The target was the bacterial transcriptional repressor SdpR: MALHEILDAVADDNRRKIMIKLKGGKINSGDLAKELNMTPQALSYHLAKLKKADLIYETRYKNYIYYELNLSVLDEVIIWFKGIQGEEK

The starting design was a minibinder of 69 residues: SPEEERRAFIRATVAVARKILREYRGYDPEEASRLERVVSRAEASGDEEKVMHALLAVVAWELRVSPSQ

The two are predicted to dock like this:
Amino acid sequence: MALHEILDAVADDNRRKIMIKLKGGKINSGDLAKELNMTPQALSYHLAKLKKADLIYETRYKNYIYYELNLSVLDEVIIWFKGIQGEEK
Amino acid sequence: SPEEERRAFIRATVAVARKILREYRGYDPEEASRLERVVSRAEASGDEEKVMHALLAVVAWELRVSPSQ
Repeated sequence: MALHEILDAVADDNRRKIMIKLKGGKINSGDLAKELNMTPQALSYHLAKLKKADLIYETRYKNYIYYELNLSVLDEVIIWFKGIQGEEK
Repeated sequence: SPEEERRAFIRATVAVARKILREYRGYDPEEASRLERVVSRAEASGDEEKVMHALLAVVAWELRVSPSQ
């Protein structure tokens, strides 16, 4: 359904690095920019692409916005991949 | 033409998958070799959907083997 959107989102090195960083838990945009050595503008662009693909989402807590992996989307991809992996051995 | 667009899509998608495999091979060389075969078979099929699934498999592997930064 959203497969092309997901593929477009993960084709970029920076967007995959964002996802890898989020494996450790939710992070706000300021900390993400620092850890990845990105400008705020570049990070904002990449976060929008990842949100559109439903690979991450925002959580608002008081005056802060955090980003985190959408685990249900990733679980579906990972489970599918592990099934293929077992058959390809 | 639609055929040229399909070939360009396949070429671009396979290029991304192979770049990831090259970059992360050192973490898990055996699986990287298996995935390279998966990518190559998908490319040879000419089937856009198989190539898309091959890229997703490679990305899922990348996420699994990559250390947090």

The site lay across helices of SdpR and mixed hydrophobic with charged surface. From the binder's third helix, Met52, Leu55 and Leu56 gathered around the target's Leu7, while His53 and Ala57 met the target's Trp80 and Phe81. Further along, binder residues Val59, Glu62 and Leu63 covered target residues Val10, Arg16, Met19 and Ile20. The binder's first helix added a salt bridge from Lys19 to the target's Asp13, and its tail ran past the target's Lys21 and Lys23.

All structures and binding changes here were computed, and none was measured in the lab. Each mutant was built on, and compared with, the best design up to that point, called the template.

## Mutant 1: positions 60 and 63

Tyrosine in place of both Ala60 and Leu63 lowered the binder's predicted affinity. Both positions lay in the third helix. Ala60 had made no consistent contact, whereas Leu63 had rested on the target's Met19 and Ile20 and formed a backbone hydrogen bond with its Lys23. The mutant could not be placed reliably on the target, so its contacts offered no explanation. The rings may have been too bulky, but neither edit could be blamed alone.

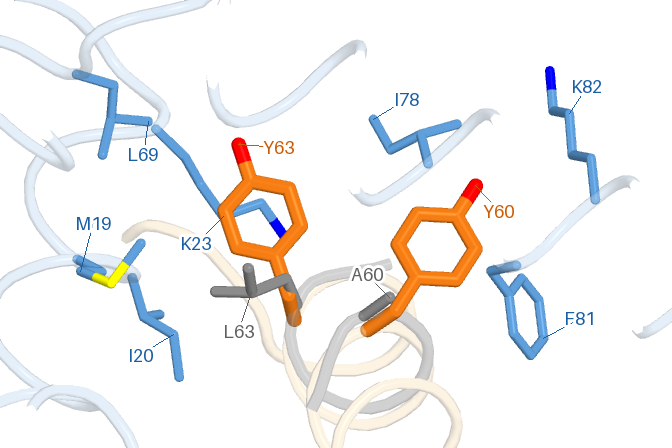
Tyrosine in place of Ala60 and Leu63, near target residues including Met19, Ile20, Lys23 and Ile78, with old side chains gray, new ones orange and the target's residues blue. Here and below, any dashes link polar atoms that lie close in one sampled model; only those that persist from model to model count as bonds in the text.

## Mutant 2: position 69

The binder was changed by serine in place of Gln69, with no net effect on predicted binding. At the tip of the tail, glutamine had formed a backbone hydrogen bond with the target's Lys21, a residue that serine only grazed. Chain ends are often mobile, which may be why this bond counted for little. The starting design remained the template.

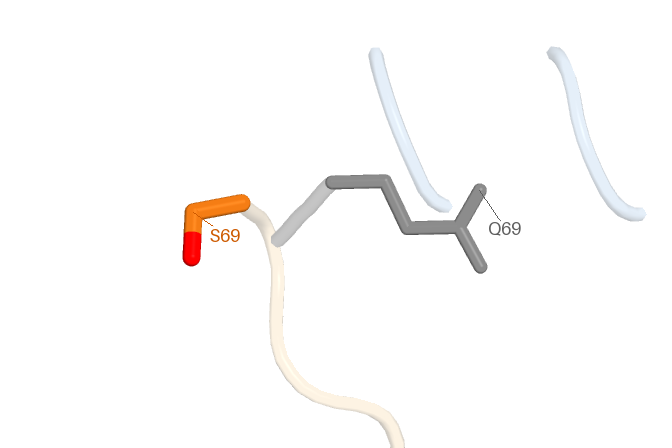
Serine in place of Gln69, with the old binder laid onto the new pose and no target residue near enough to draw.

## Mutant 3: position 62

With valine in place of Glu62, the modelled affinity fell sharply. From the third helix, glutamate had lain against the target's Arg16 and Ile20 and formed a salt bridge with the arginine. No dependable bound arrangement emerged for the mutant. Valine is short, uncharged and less comfortable in a helix, so it probably gave up both the charge pairing and the reach needed for packing.

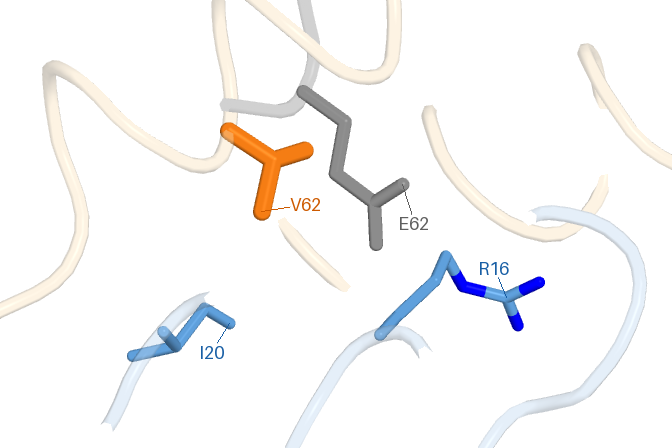
Valine in place of Glu62, with the target's Arg16 and Ile20.

## Mutant 4: positions 55 and 66

Binding with phenylalanine in place of Leu55 and glutamate in place of Ser66 was predicted to be worse than the template's. Leu55, in the third helix, had touched the target's Leu7. Ser66, in the tail loop, had sat against the target's Ile20, with a backbone hydrogen bond to its Lys23. The mutant's position on the target was uncertain. Either a larger ring in the helix or a charge beside the hydrophobic isoleucine could have been responsible.

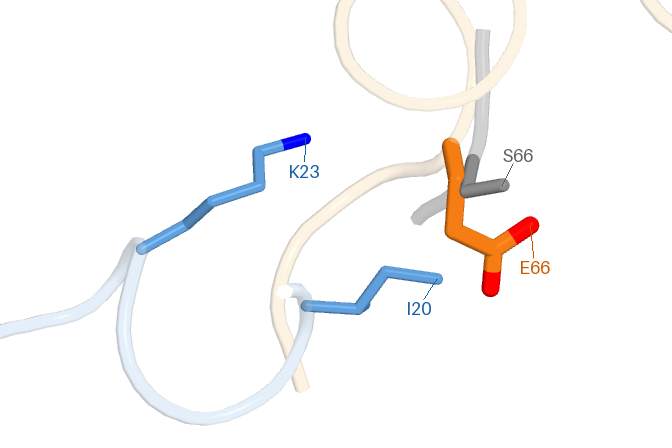
Glutamate in place of Ser66, with the target's Ile20 and Lys23.

## Mutant 5: position 60

Next came arginine in place of Ala60, and relative to the template, predicted affinity was greatly raised. Where alanine had found no lasting partner, arginine lay along the target's Leu74, Asp75 and Ile78 and formed a salt bridge with Asp75. Its long stem and charged tip appeared well matched to a hydrophobic patch with an acid at its edge.

The binder also shifted on the target. Its Ser66 gained a hydrogen bond to the target's Lys23, while its His53 and Leu56 left the target's Trp80 and Leu3, respectively. This mutant became the template.

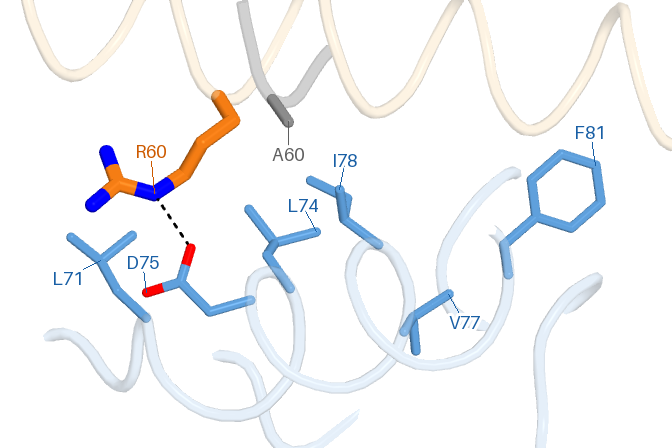
Arginine in place of Ala60, among target residues including Leu71, Leu74, Asp75 and Ile78.

## Mutant 6: positions 53 and 57

Tyrosine in place of His53, together with leucine in place of Ala57, raised the computed affinity. In the template's third helix, histidine had leaned on the target's Phe81 and Lys82. Tyrosine kept those partners and added the target's Ile78, which position 57 merely brushed both before and after.

Elsewhere, the binder's Leu56 and Glu62 gained packing against the target's Phe81 and Arg16, respectively, and its Leu55 lost the target's Leu7. The larger ring at position 53 was a plausible source of the gain, though the edits were not separated. Both were carried forward.

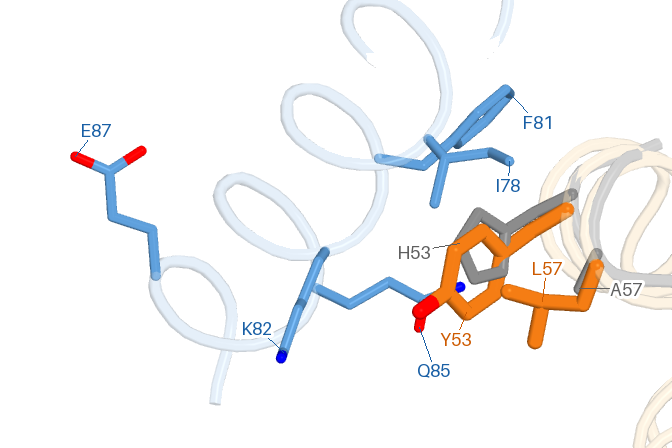
Tyrosine in place of His53 and leucine in place of Ala57, near target residues including Ile78, Phe81 and Lys82.

## Mutant 7: position 54

When the binder received leucine in place of Ala54, predicted binding stayed about the same. Although this position belonged to the third helix, neither side chain consistently reached the target. Contacts appeared from the binder's Leu56 to the target's Leu74 and from the binder's Leu63 to the target's Lys23, without evident benefit. The added hydrophobic bulk presumably had nothing on the target to cover, and the edit was not kept.

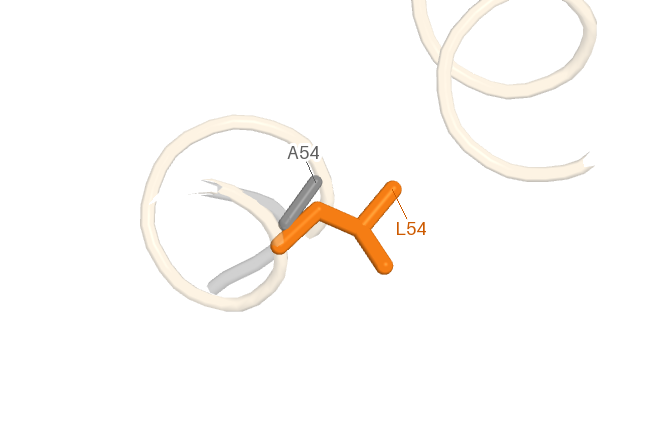
Leucine in place of Ala54, with no target residue near enough to draw.

## Mutant 8: position 66

With valine in place of Ser66, the binder's expected affinity for the target rose. This loop position kept its packing on the target's Ile20 and its backbone hydrogen bond to the target's Lys23, but lost serine's additional hydrogen bond to that lysine. No new contact accounted for the gain. A small hydrophobic side chain may simply have suited the isoleucine better than a hydroxyl did. Val66 joined the template.

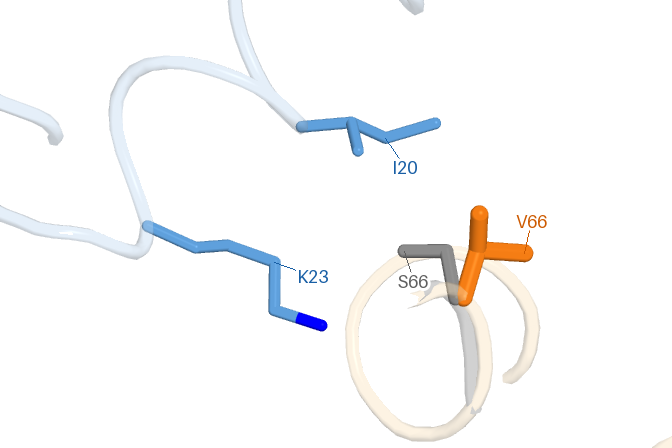
Valine in place of Ser66, with the target's Ile20 and Lys23.

## Mutant 9: positions 60 and 66

Binding with lysine in place of Arg60 and asparagine in place of Val66 was predicted to be far worse than the template's. Lysine preserved the salt bridge to the target's Asp75 and the contact with its Ile78, but lost the target's Leu71 and Leu74, both of which arginine touched in this template. Asparagine kept valine's contacts, and the binder's Leu57 settled against the target's Ile78.

A positive charge may therefore have been only part of what arginine supplied. However, the polar asparagine also replaced a favorable valine, so the loss could not be assigned to lysine alone.

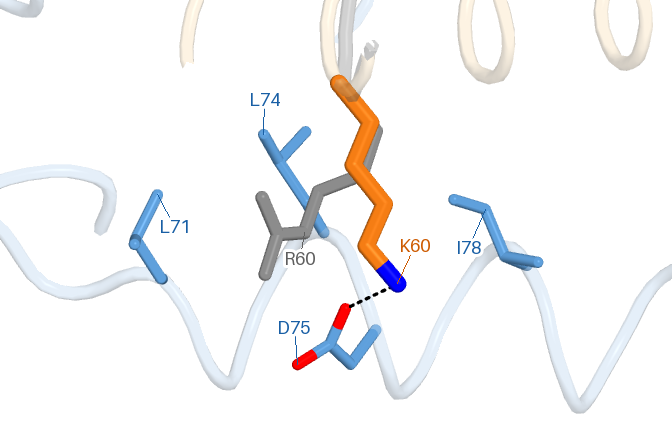
Lysine in place of Arg60, with the target's Leu71, Leu74, Asp75 and Ile78.

## Mutant 10: positions 56 and 66

This mutant carried histidine in place of Leu56 and leucine in place of Val66, and its modelled affinity was greatly lowered. Leu56 had projected from the third helix into a hydrophobic cluster of the target's Leu7, Val77, Ile78 and Phe81, while Val66 had rested on the target's Ile20. The complex was too uncertain for new contacts to be read. Burying a polar histidine in that cluster seemed likely to be costly, although the larger loop residue may have contributed.

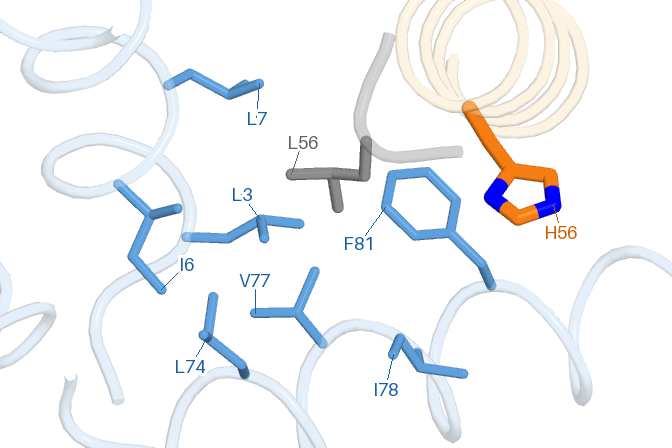
Histidine in place of Leu56, among target residues including Leu7, Val77, Ile78 and Phe81.

## Mutant 11: positions 53 and 64

Arginine in place of Tyr53, with tryptophan in place of Arg64, lowered predicted affinity. Both edits lay in the third helix. Tyrosine had covered the target's Ile78, Phe81 and Gln85, whereas arginine lay against its Trp80 and Phe81. Position 64 only skimmed the target's Lys23 with either side chain.

The binder's Leu56 also lost the target's Phe81, while its Met52 picked up the target's His4. These changes pointed to poorer packing around position 53, without excluding a cost from the tryptophan.

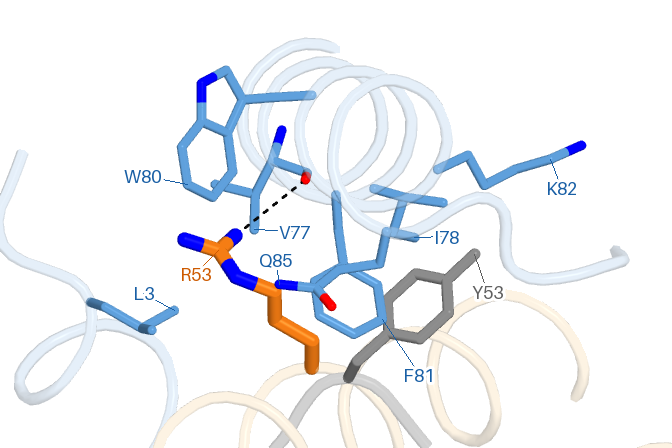
Arginine in place of Tyr53, near target residues including Ile78, Trp80, Phe81 and Gln85.

## Mutant 12: position 60

The binder was changed by phenylalanine in place of Arg60, and a large impairment of predicted binding followed. The ring found the target's Leu74, Val77 and Ile78, but gave up its Leu71 and the salt bridge to its Asp75.

The whole binder moved as well. Its Tyr53 and Leu56 left the target's Ile78, and its Val16 left the target's Ala11. Its Tyr53 now met the target's Leu3 and Trp80, and its Met52 the target's His4. Hydrophobic contact alone apparently could not hold the arrangement that arginine had supported.

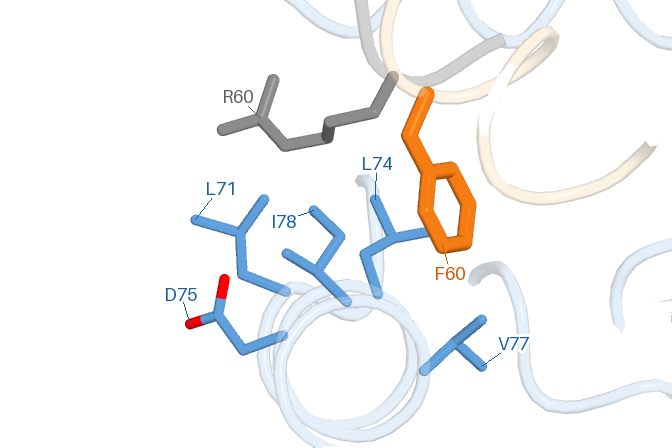
Phenylalanine in place of Arg60, with the target's Leu71, Leu74, Asp75, Val77 and Ile78.

## Mutant 13: position 56

With tryptophan in place of Leu56, computed affinity fell steeply. Tryptophan retained the target's Leu7, Val77 and Ile78, lost its Phe81, and spread onto its Ile6, Val10 and Leu74. Meanwhile, the binder's Arg60 lost packing against the target's Leu74 and Asp75, and its Tyr53 lost the target's Ile78. The large ring probably crowded out its neighbors, showing how a side chain can touch more of the target while the interface as a whole suffers.

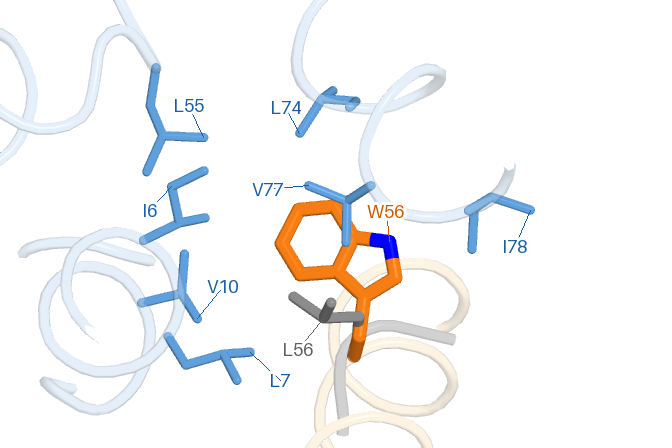
Tryptophan in place of Leu56, among target residues including Ile6, Leu7, Val10, Leu74, Val77 and Ile78.

## Mutant 14: position 59

Binding with methionine in place of Val59 was expected to be much worse than the template's. Valine, in the third helix, had fitted against the target's Val10 and Arg16. Methionine kept the former, left the latter, and extended to the target's Met19 and Leu74. These contacts did not clearly explain so large a drop, though the site may have preferred a compact side chain to a long, flexible one.

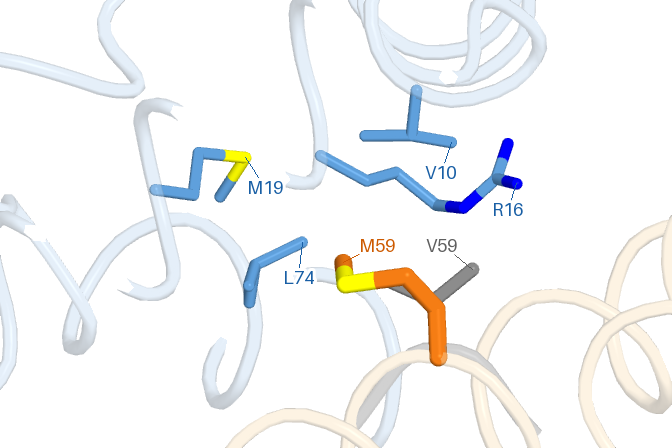
Methionine in place of Val59, with the target's Val10, Arg16, Met19 and Leu74.

## Mutant 15: position 60

Alanine in place of Arg60 restored the starting residue, and relative to the template, predicted affinity was lowered. The salt bridge to the target's Asp75 and the surrounding packing vanished, leaving only a faint touch on its Ile78. The binder's Tyr53 lost that same isoleucine, while its Leu55 regained the target's Leu7. The penalty was smaller than with phenylalanine, perhaps because alanine only removed interactions, whereas the ring also displaced the binder.

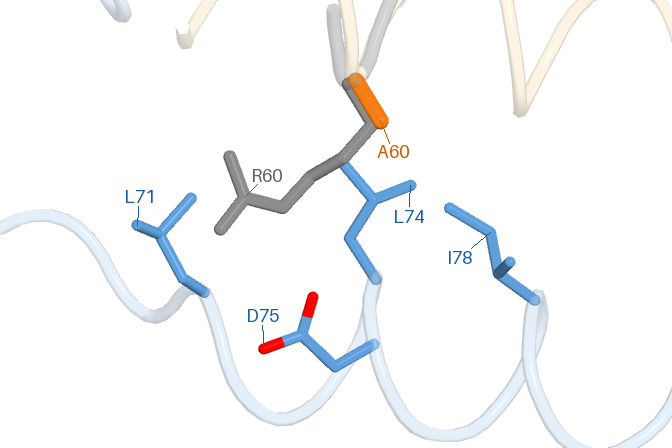
Alanine in place of Arg60, with the target's Leu71, Leu74, Asp75 and Ile78.

## Mutant 16: position 62

Phenylalanine in place of Glu62 reduced the modelled affinity. The ring still lay against the target's Arg16 and Ile20 but could form no salt bridge. In the binder's first helix, Phe9 and Val16 gained the target's Leu7, and Val16 also its Val10. In the third, Met52 and Leu56 lost that leucine, and Val59 lost the target's Arg16. Taken with the heavier loss for valine at position 62, this suggested that packing could supply part of glutamate's contribution, but that its charge mattered too.

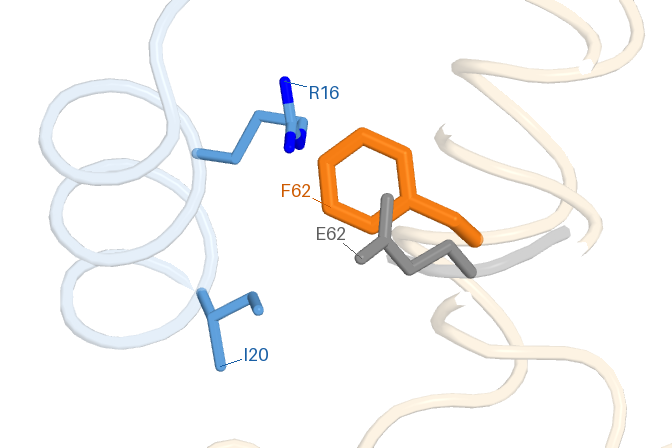
Phenylalanine in place of Glu62, with the target's Arg16 and Ile20.

## What the predictions favored

The best design was mutant 8, which carried Tyr53, Leu57, Arg60 and Val66. It had a confidently modelled interface and was predicted to bind far better than the start.

Its sequence was: SPEEERRAFIRATVAVARKILREYRGYDPEEASRLERVVSRAEASGDEEKVMYALLLVVRWELRVVPSQ

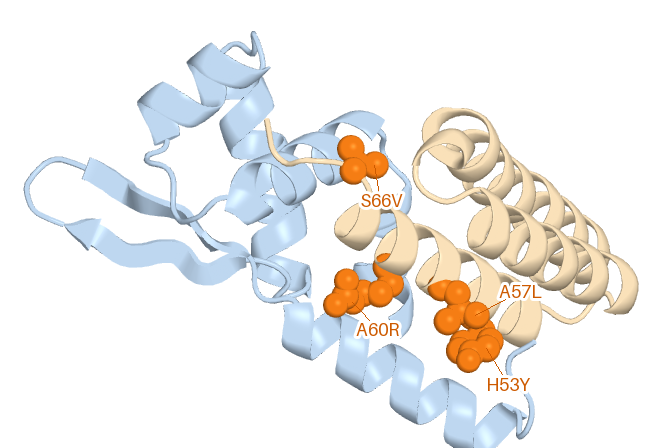
The whole final complex, with the target pale blue, the binder pale orange and the side chains that differ from the start as orange spheres.

Against SdpR, the predictions favored a third helix that combined closely fitted hydrophobic residues with well-placed charges. Position 60 did best with arginine, which paired with the target's Asp75 while covering the nonpolar surface beside it, and position 62 with glutamate, facing the target's Arg16. Leucine at 56 and compact valine at 59 suited the hydrophobic center. Tyrosine at 53, introduced along with leucine at 57, covered the target's Ile78 and Phe81, and valine at 66 suited the target's Ile20. The binder's Val16, Lys19, Ile20, Met52 and Leu63 also lined the interface, though none was varied alone.

The predictions argued against removing the charge at 60 or 62, against larger side chains at 56 or 59, and, less certainly, against a polar residue at 56 or lysine as a substitute for arginine at 60. The edits at position 54 and at the tip of the tail, where the binder had little hold on the target, made no appreciable difference.